Researcher: The target is a GyrI-like domain-containing protein from Bacillales, possibly just one domain of it: MHRRLSDIPSVVSPEILLGLSYHAKLGGKGFTHYAAVKVANINKIPDHMVSLSVPKLTYAQTEHNKGQSVKHSYDNLYEWIRNEGYQENNVDGLTHFEQYPMKQDPYDTDPEFTILVPVTK

The starting binder is a nanobody: QVQLQESGGGLVQAGGSLRLSCATSTHLFGNLDMAWFRQAPGKEREFVAVLRRVTDIADYANSVKNRFTISRDNAKNTVYLQMNSLKPEDTAVYYCAARARSGLPLTPSGFRNWGQGTQVTVSS

Computed backbone of the complex, before any changes:
């Protein structure tokens, strides 16, 4: 993605890399993950890329900081969702997504990122 | 930096079993996708199995499905590859790999942290 960012027209927030996860549940048989950037419109799809449309949704979110357990960050977010009376809203199989700083090394073994889970009440 | 050290390779007859281990140097082991790749002589390194971070969802190359099992022991910071019903085609150097981001490809380019490899030889 980093090498190809300039190939993508109409990027809205070039400082943010998205990691979208579909059907990613514990004990699940598999899931699909996309590395993506947000665009204002889909005029032209670069070679070897696809477009995804995500409907307008409400999200519960938390920040995962360097050195923290990723499992605990997710567990805490889902506990908060439950405690606040929200339910997961997995439209089209989207279970969650992560937002990464575009400048962060994608091979960093201790990254920071935001976790977002679609919810409804 | 995550340091990775494979062990458990060796010579085994076809139909036999072997368990590979990969010890890691990080207290953040649960935050990592752990994967096995292999490289036969004259071939490119190929994906074998991955155990996804957090969820422990496993995925396998088609050539090893139902014969190989990937697992981890978080208390020992170690990932395993249990290899059953081994075939001569499984002969290769096996490499452990790690990453903190599941969105990268399940190809060698999706990983930067590698062990030194352990040889598995399956005789016919």
């Amino acid at each position: 993605m980093h090498r190809r960012l300039s190939d993508i027209p109409s990027v809205v927030s070039p400082e943010i890399l998205l990691g979208l996860s579909y059907h990613a549940k514990l004990g699940g048989k598999g899931f699909t993950h996309y590395a993506a950037v947000k665009v204002a419109n889909i005029n032209k799809i670069p070679d070897h890329m696809v477009s995804l449309s995500v409907p307008k949704l409400t999200y519960a979110q938390t920040e995962h900081n360097k050195g923290q357990s990723v499992k605990h960050s997710y567990d805490n977010l889902y506990e908060w969702i439950r405690n606040e009376g929200y339910q997961e809203n997995n439209v089209d199989g989207l279970t969650h997504f992560e937002q990464y700083p575009m400048k962060q090394d994608p091979y960093d073994t201790d990254p920071e990122f935001t976790i977002l889970v679609p919810v409804t009440k | 930096q995550v340091q990775l050290q494979e062990s458990g390779g060796g010579l085994v007859q076809a139909g036999g079993s072997l368990r590979l281990s990969c010890a890691t140097s990080t207290h953040l082991f649960g935050n990592l996708d752990m994967a096995w790749f292999r490289q036969a002589p004259g071939k490119e390194r190929e994906f074998v199995a991955v155990l996804r971070r957090v969820t422990d969802i496993a995925d396998y190359a088609n050539s090893v499905k139902n014969r190989f099992t990937i697992s981890r022991d978080n208390a020992k910071n170690t990932v395993y590859l249990q290899m059953n019903s081994l075939k001569p085609e499984d002969t290769a150097v096996y490499y452990c790999a790690a990453r903190a981001r599941s969105g990268l490809p399940l190809t060698p380019s999706g990983f930067r942290n590698w062990g030194q490899g352990t040889q598995v030889t399956v005789s016919s």

What is the site like?

Modeller: It spans target strands carrying H33, A35, E98 and Y100, a helix with V70 and K71, and a loop from Q104 to P111. Numbering is sequential along each chain, without an antibody scheme. All structures and binding effects here are computed, not measured.

Researcher: With the starting binder as the baseline, what does V54A+R112P do? V54 in CDR2 rests against target V70 and K71. R112 in CDR3 forms a salt bridge with target D105 and lies against Y107.

Modeller: Predicted affinity decreases, and no reliable pose emerges. Alanine offers less hydrophobic surface and proline cannot form the salt bridge, so either could be responsible.

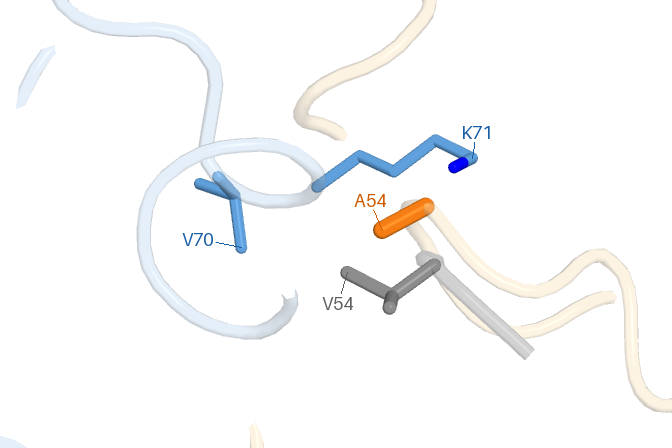
V54A beside target V70 and K71, with the old side chain gray, the new one orange and target residues blue. Only one of the repeated predictions is pictured each time, with dashes for its possible hydrogen bonds; some don't hold up in repeat predictions, and the text doesn't count them.

Researcher: And V54P+R112Y, at the same positions?

Modeller: Predicted affinity decreases sharply, again without a dependable pose. Tyrosine lacks the charge that pairs with target D105, and proline may distort CDR2.

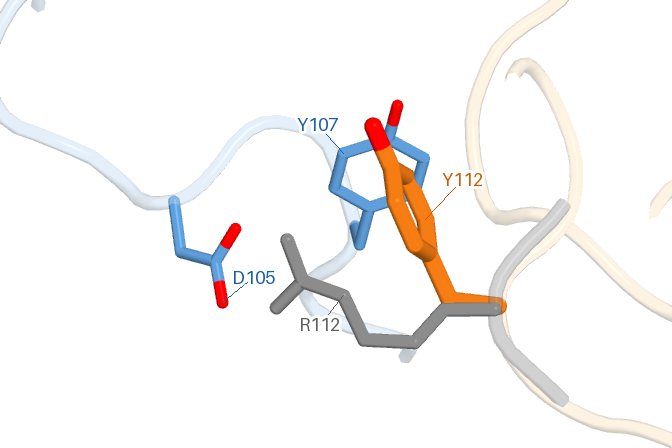
R112Y laid onto the baseline's pose, near target D105 and Y107.

Researcher: Next is L28F+S102N. L28 in CDR1 touches target G67 and D110, while S102 in CDR3 grazes target H33.

Modeller: The pair decreases predicted affinity. F28 lies along target G67, Q68 and S69 but leaves D110, and N102 settles against target H33. This mutant alone cannot separate their effects.

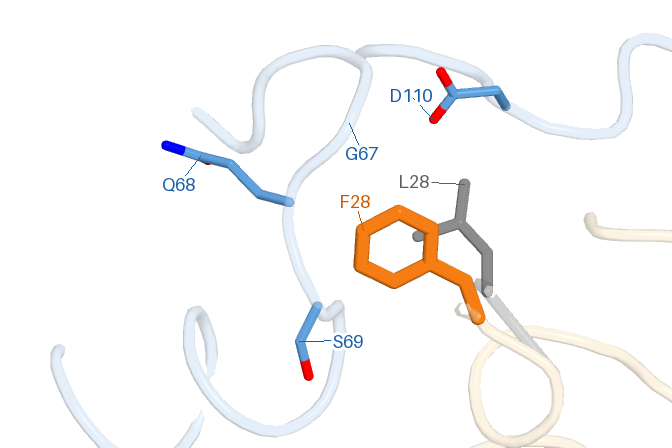
L28F with target G67, Q68, S69 and D110.

Researcher: What about S102P+R112I, replacing that serine and the arginine paired with target D105?

Modeller: There is a large decrease in predicted affinity, and the pose is uncertain. Every mutant lacking R112 has fared poorly, suggesting its salt bridge matters, though each also introduces a proline.

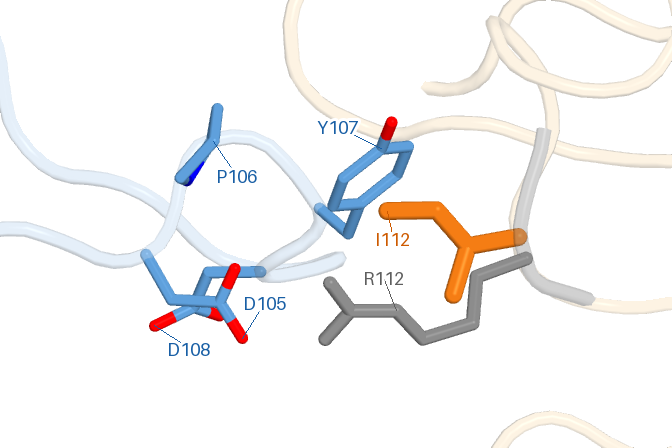
R112I laid onto the baseline's pose, beside target D105 through D108.

Researcher: R101P+G110D alters CDR3. R101 leans on target Y100 and P106, and G110 just brushes target Y107.

Modeller: Predicted affinity decreases steeply, with no trustworthy pose. Proline may bend CDR3 unfavorably, or aspartate may be repelled by the acidic target loop.

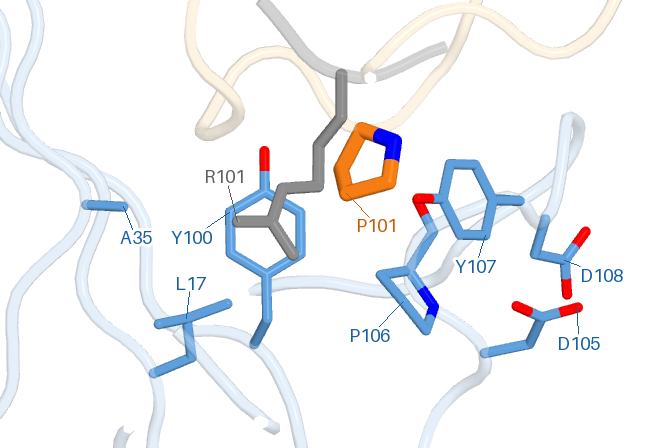
R101P near target L17, A35, Y100 and P106.

Researcher: How does G110Q fare, at that glycine beside target Y107?

Modeller: Predicted affinity is essentially unchanged. Q110 still only skims Y107. Binder Q1, V2 and L32 gain interactions with target T109, while contacts with target F31 and D110 disappear, perhaps an even trade. The baseline stays.

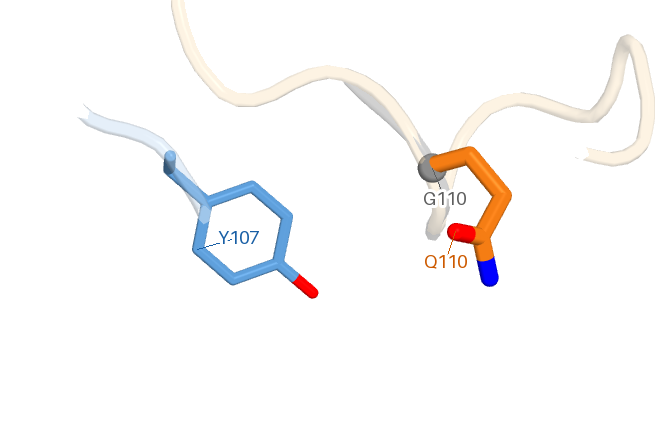
G110Q next to target Y107.

Researcher: Take R101W, replacing the arginine against target Y100 and P106.

Modeller: Predicted affinity holds steady. Tryptophan keeps those neighbors and reaches target L17 and A35. The positive charge seems dispensable, but broader contact alone earns it no place in the baseline.

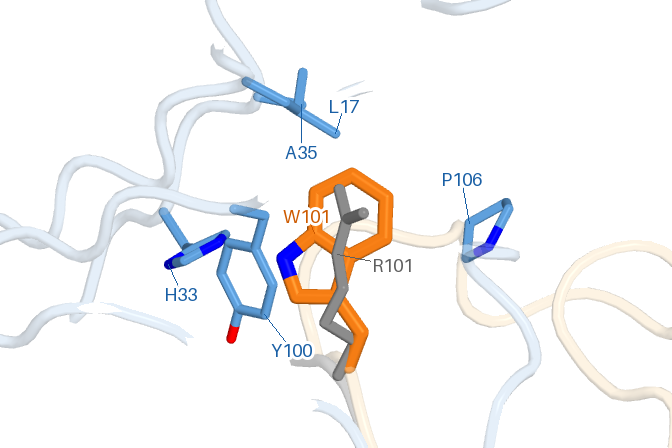
R101W among target L17, A35, Y100 and P106.

Researcher: What about S102N alone, where serine grazes target H33?

Modeller: It makes little difference to predicted affinity, although asparagine contacts H33 and hydrogen-bonds to it. That makes L28F the likelier cause of the earlier pair's decrease. The baseline keeps serine.

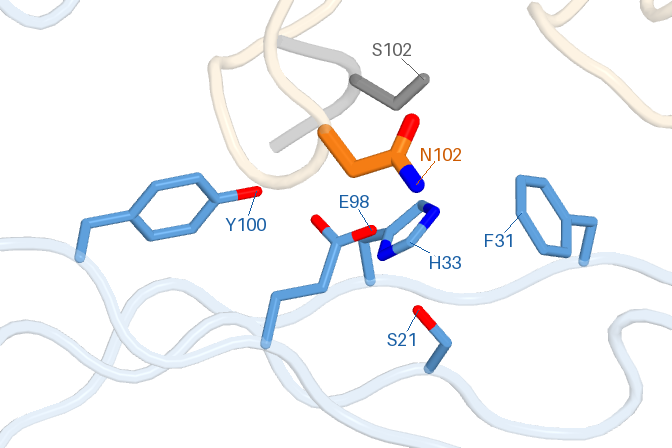
S102N with target H33 and nearby F31, E98 and Y100.

Researcher: Now R101Y+G103N. R101 rests on target Y100 and P106, and G103 in CDR3 hardly reaches target H33.

Modeller: Predicted affinity increases, and this becomes the baseline. Y101 nestles among target L17, Y100, P106 and P111 and hydrogen-bonds to Q104. N103 meets target G19 and A35. Binder L32 also gains contact with target T109, and binder S102 with H33. Tyrosine plausibly suits a hydrophobic patch with a polar rim, while asparagine fills space glycine left empty, but neither can be credited alone.

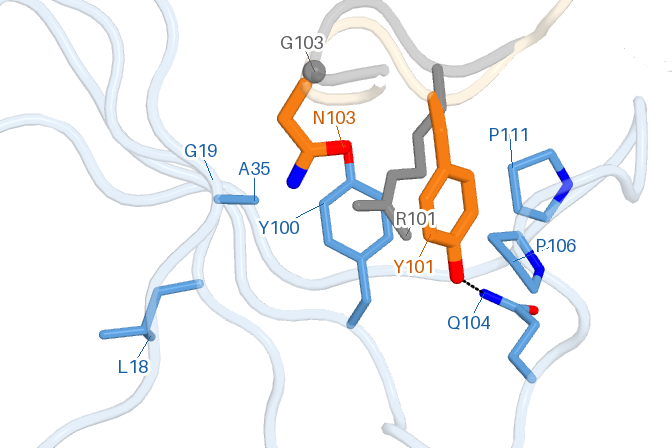
R101Y+G103N with target G19, A35, Y100, Q104, P106 and P111.

Researcher: What does N103Y do to that asparagine against target G19 and A35?

Modeller: Predicted affinity stays about level, so N103 remains. Tyrosine extends to target H33, E98 and Y100, hydrogen-bonding to E98 and the G19 backbone. Binder Y101 loses target L17, however, which may offset those additions.

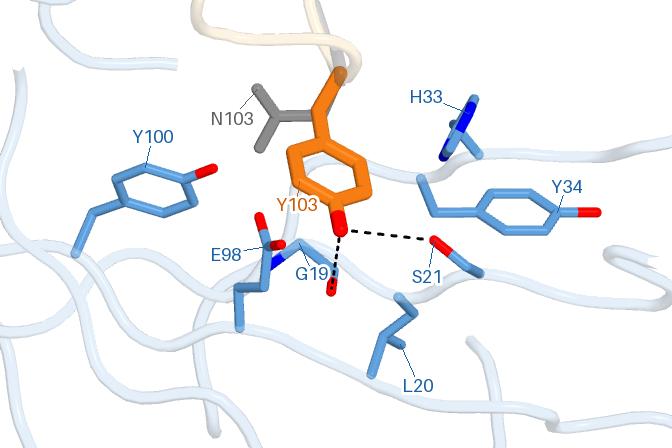
N103Y among target G19, H33, E98 and Y100.

Researcher: And A100G? This CDR3 alanine sits against target T109 and P111.

Modeller: No appreciable change in predicted affinity follows. Glycine only brushes target D108, T109 and P111. Binder R53 picks up target F113, while binder S102 loses H33. The methyl group appears nonessential, though the baseline retains it.

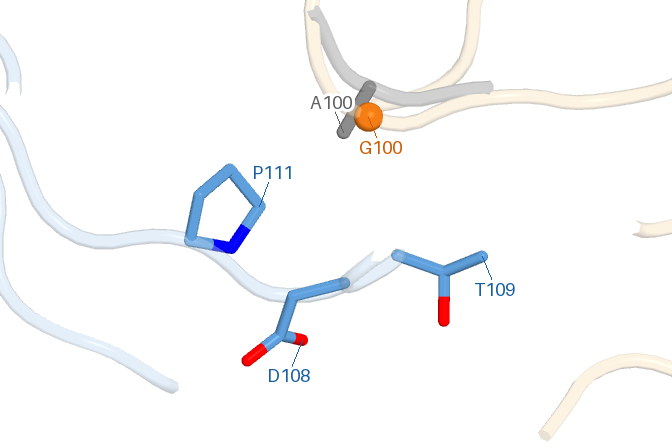
A100G beside target D108, T109 and P111.

Researcher: R52E reverses a charge in CDR2, where arginine lies against target F31.

Modeller: This increases predicted affinity and joins the baseline. E52 contacts target H33 and hydrogen-bonds to it, although binder R53 loses a hydrogen bond to target Y100. A carboxylate is a good acceptor for a histidine NH, which probably suits this spot better than arginine does.

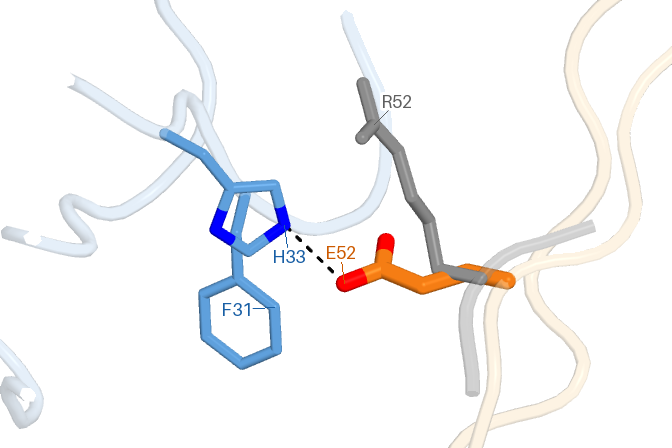
R52E with target F31 and H33.

Researcher: What happens with L104F? That CDR3 leucine now touches target Y107.

Modeller: Predicted affinity decreases. Phenylalanine contacts target A35 and P106 instead of Y107, and binder S102 loses target H33. The larger ring may push CDR3 out of its preferred fit.

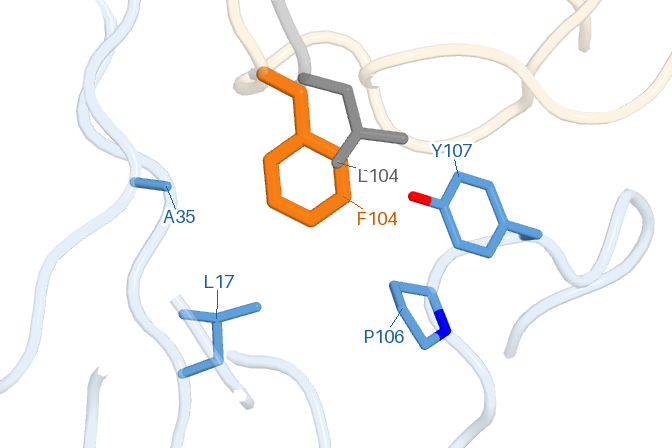
L104F near target A35, P106 and Y107.

Researcher: Consider D33N+S102A. D33 in CDR1 has no consistent target contact, and S102 rests on target H33.

Modeller: Together they decrease predicted affinity. Binder N33 also lacks a steady partner, and A102 still touches target H33. Binder R53 gains target V70, while binder Y101 loses L17. These shifts don't identify which mutation is responsible.

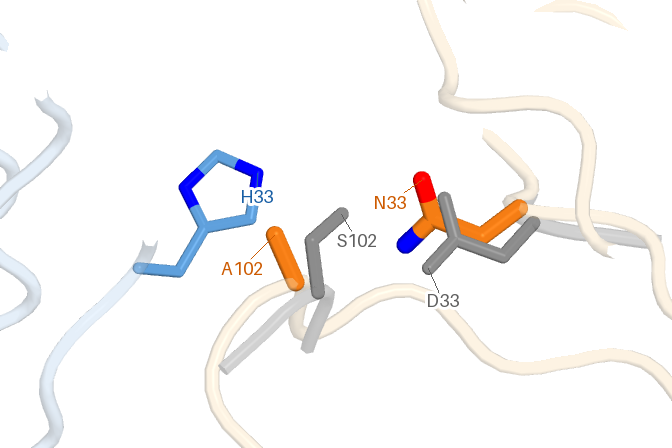
The D33N+S102A mutant near target H33.

Researcher: And S102A by itself, against target H33?

Modeller: Predicted affinity again decreases, so this mutation could account for the pair's result. Alanine keeps its contact, but binder N103 loses target H33. Since asparagine was tolerated on an earlier baseline, a polar side chain here may help position the loop.

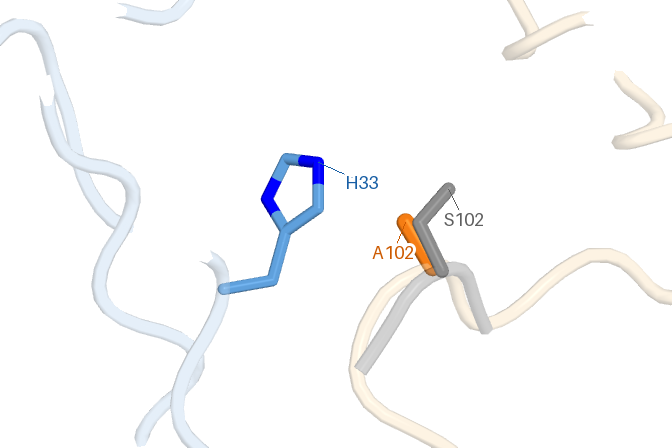
S102A beside target H33.

Researcher: What of G30S+L104F? Binder G30 in CDR1 has no stable target contact, and L104 leans on target Y107.

Modeller: The result is a decrease in predicted affinity. S30 finds no lasting partner, F104 trades target Y107 for P106, and binder N31 loses target S69. This resembles L104F alone, leaving the role of G30S unclear.

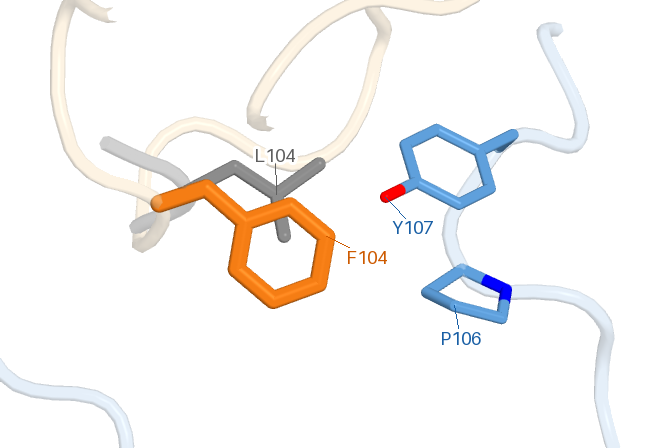
L104F, from G30S+L104F, with target P106 and Y107.

Researcher: Which design is best overall?

Modeller: The one carrying R52E+R101Y+G103N: QVQLQESGGGLVQAGGSLRLSCATSTHLFGNLDMAWFRQAPGKEREFVAVLERVTDIADYANSVKNRFTISRDNAKNTVYLQMNSLKPEDTAVYYCAARAYSNLPLTPSGFRNWGQGTQVTVSS

Its predicted affinity increases greatly over the start, though the modelled interface is only moderately certain.

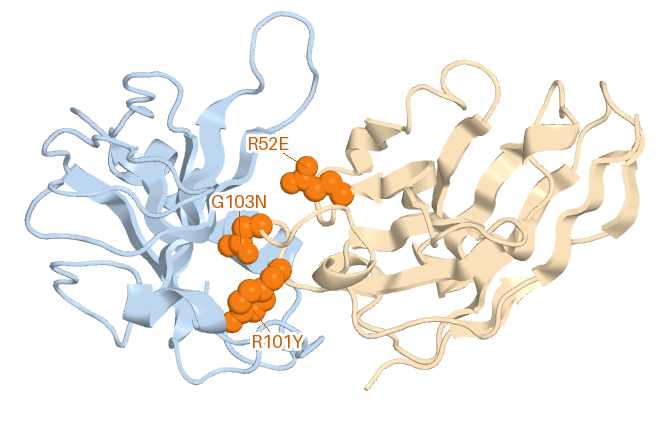
The final complex, with the target pale blue, the binder pale orange and side chains differing from the start as orange spheres.

Researcher: So what does this target want from a binder?

Modeller: The predictions favor a hydrogen-bond acceptor at binder position 52, facing target H33, with a small polar residue at 102. They favor tyrosine at 101, against the patch around target Y100 and P106, together with asparagine at 103, where tyrosine is also tolerated. Leucine at 104 suits target Y107.

They also support keeping binder R112 for target D105, V54 for the helix and L28 for G67, although these were only changed in pairs. Binder N31 hydrogen-bonds to the backbone of target Q68 and V70, and binder R53 pairs with target E98, but neither was mutated.

The predictions argue against phenylalanine at binder 104 and probably 28, and against alanine at 102. Prolines in CDR2 or CDR3 look risky, though none appears alone. Extra contacts are not enough, as several mutants add them without increasing predicted affinity.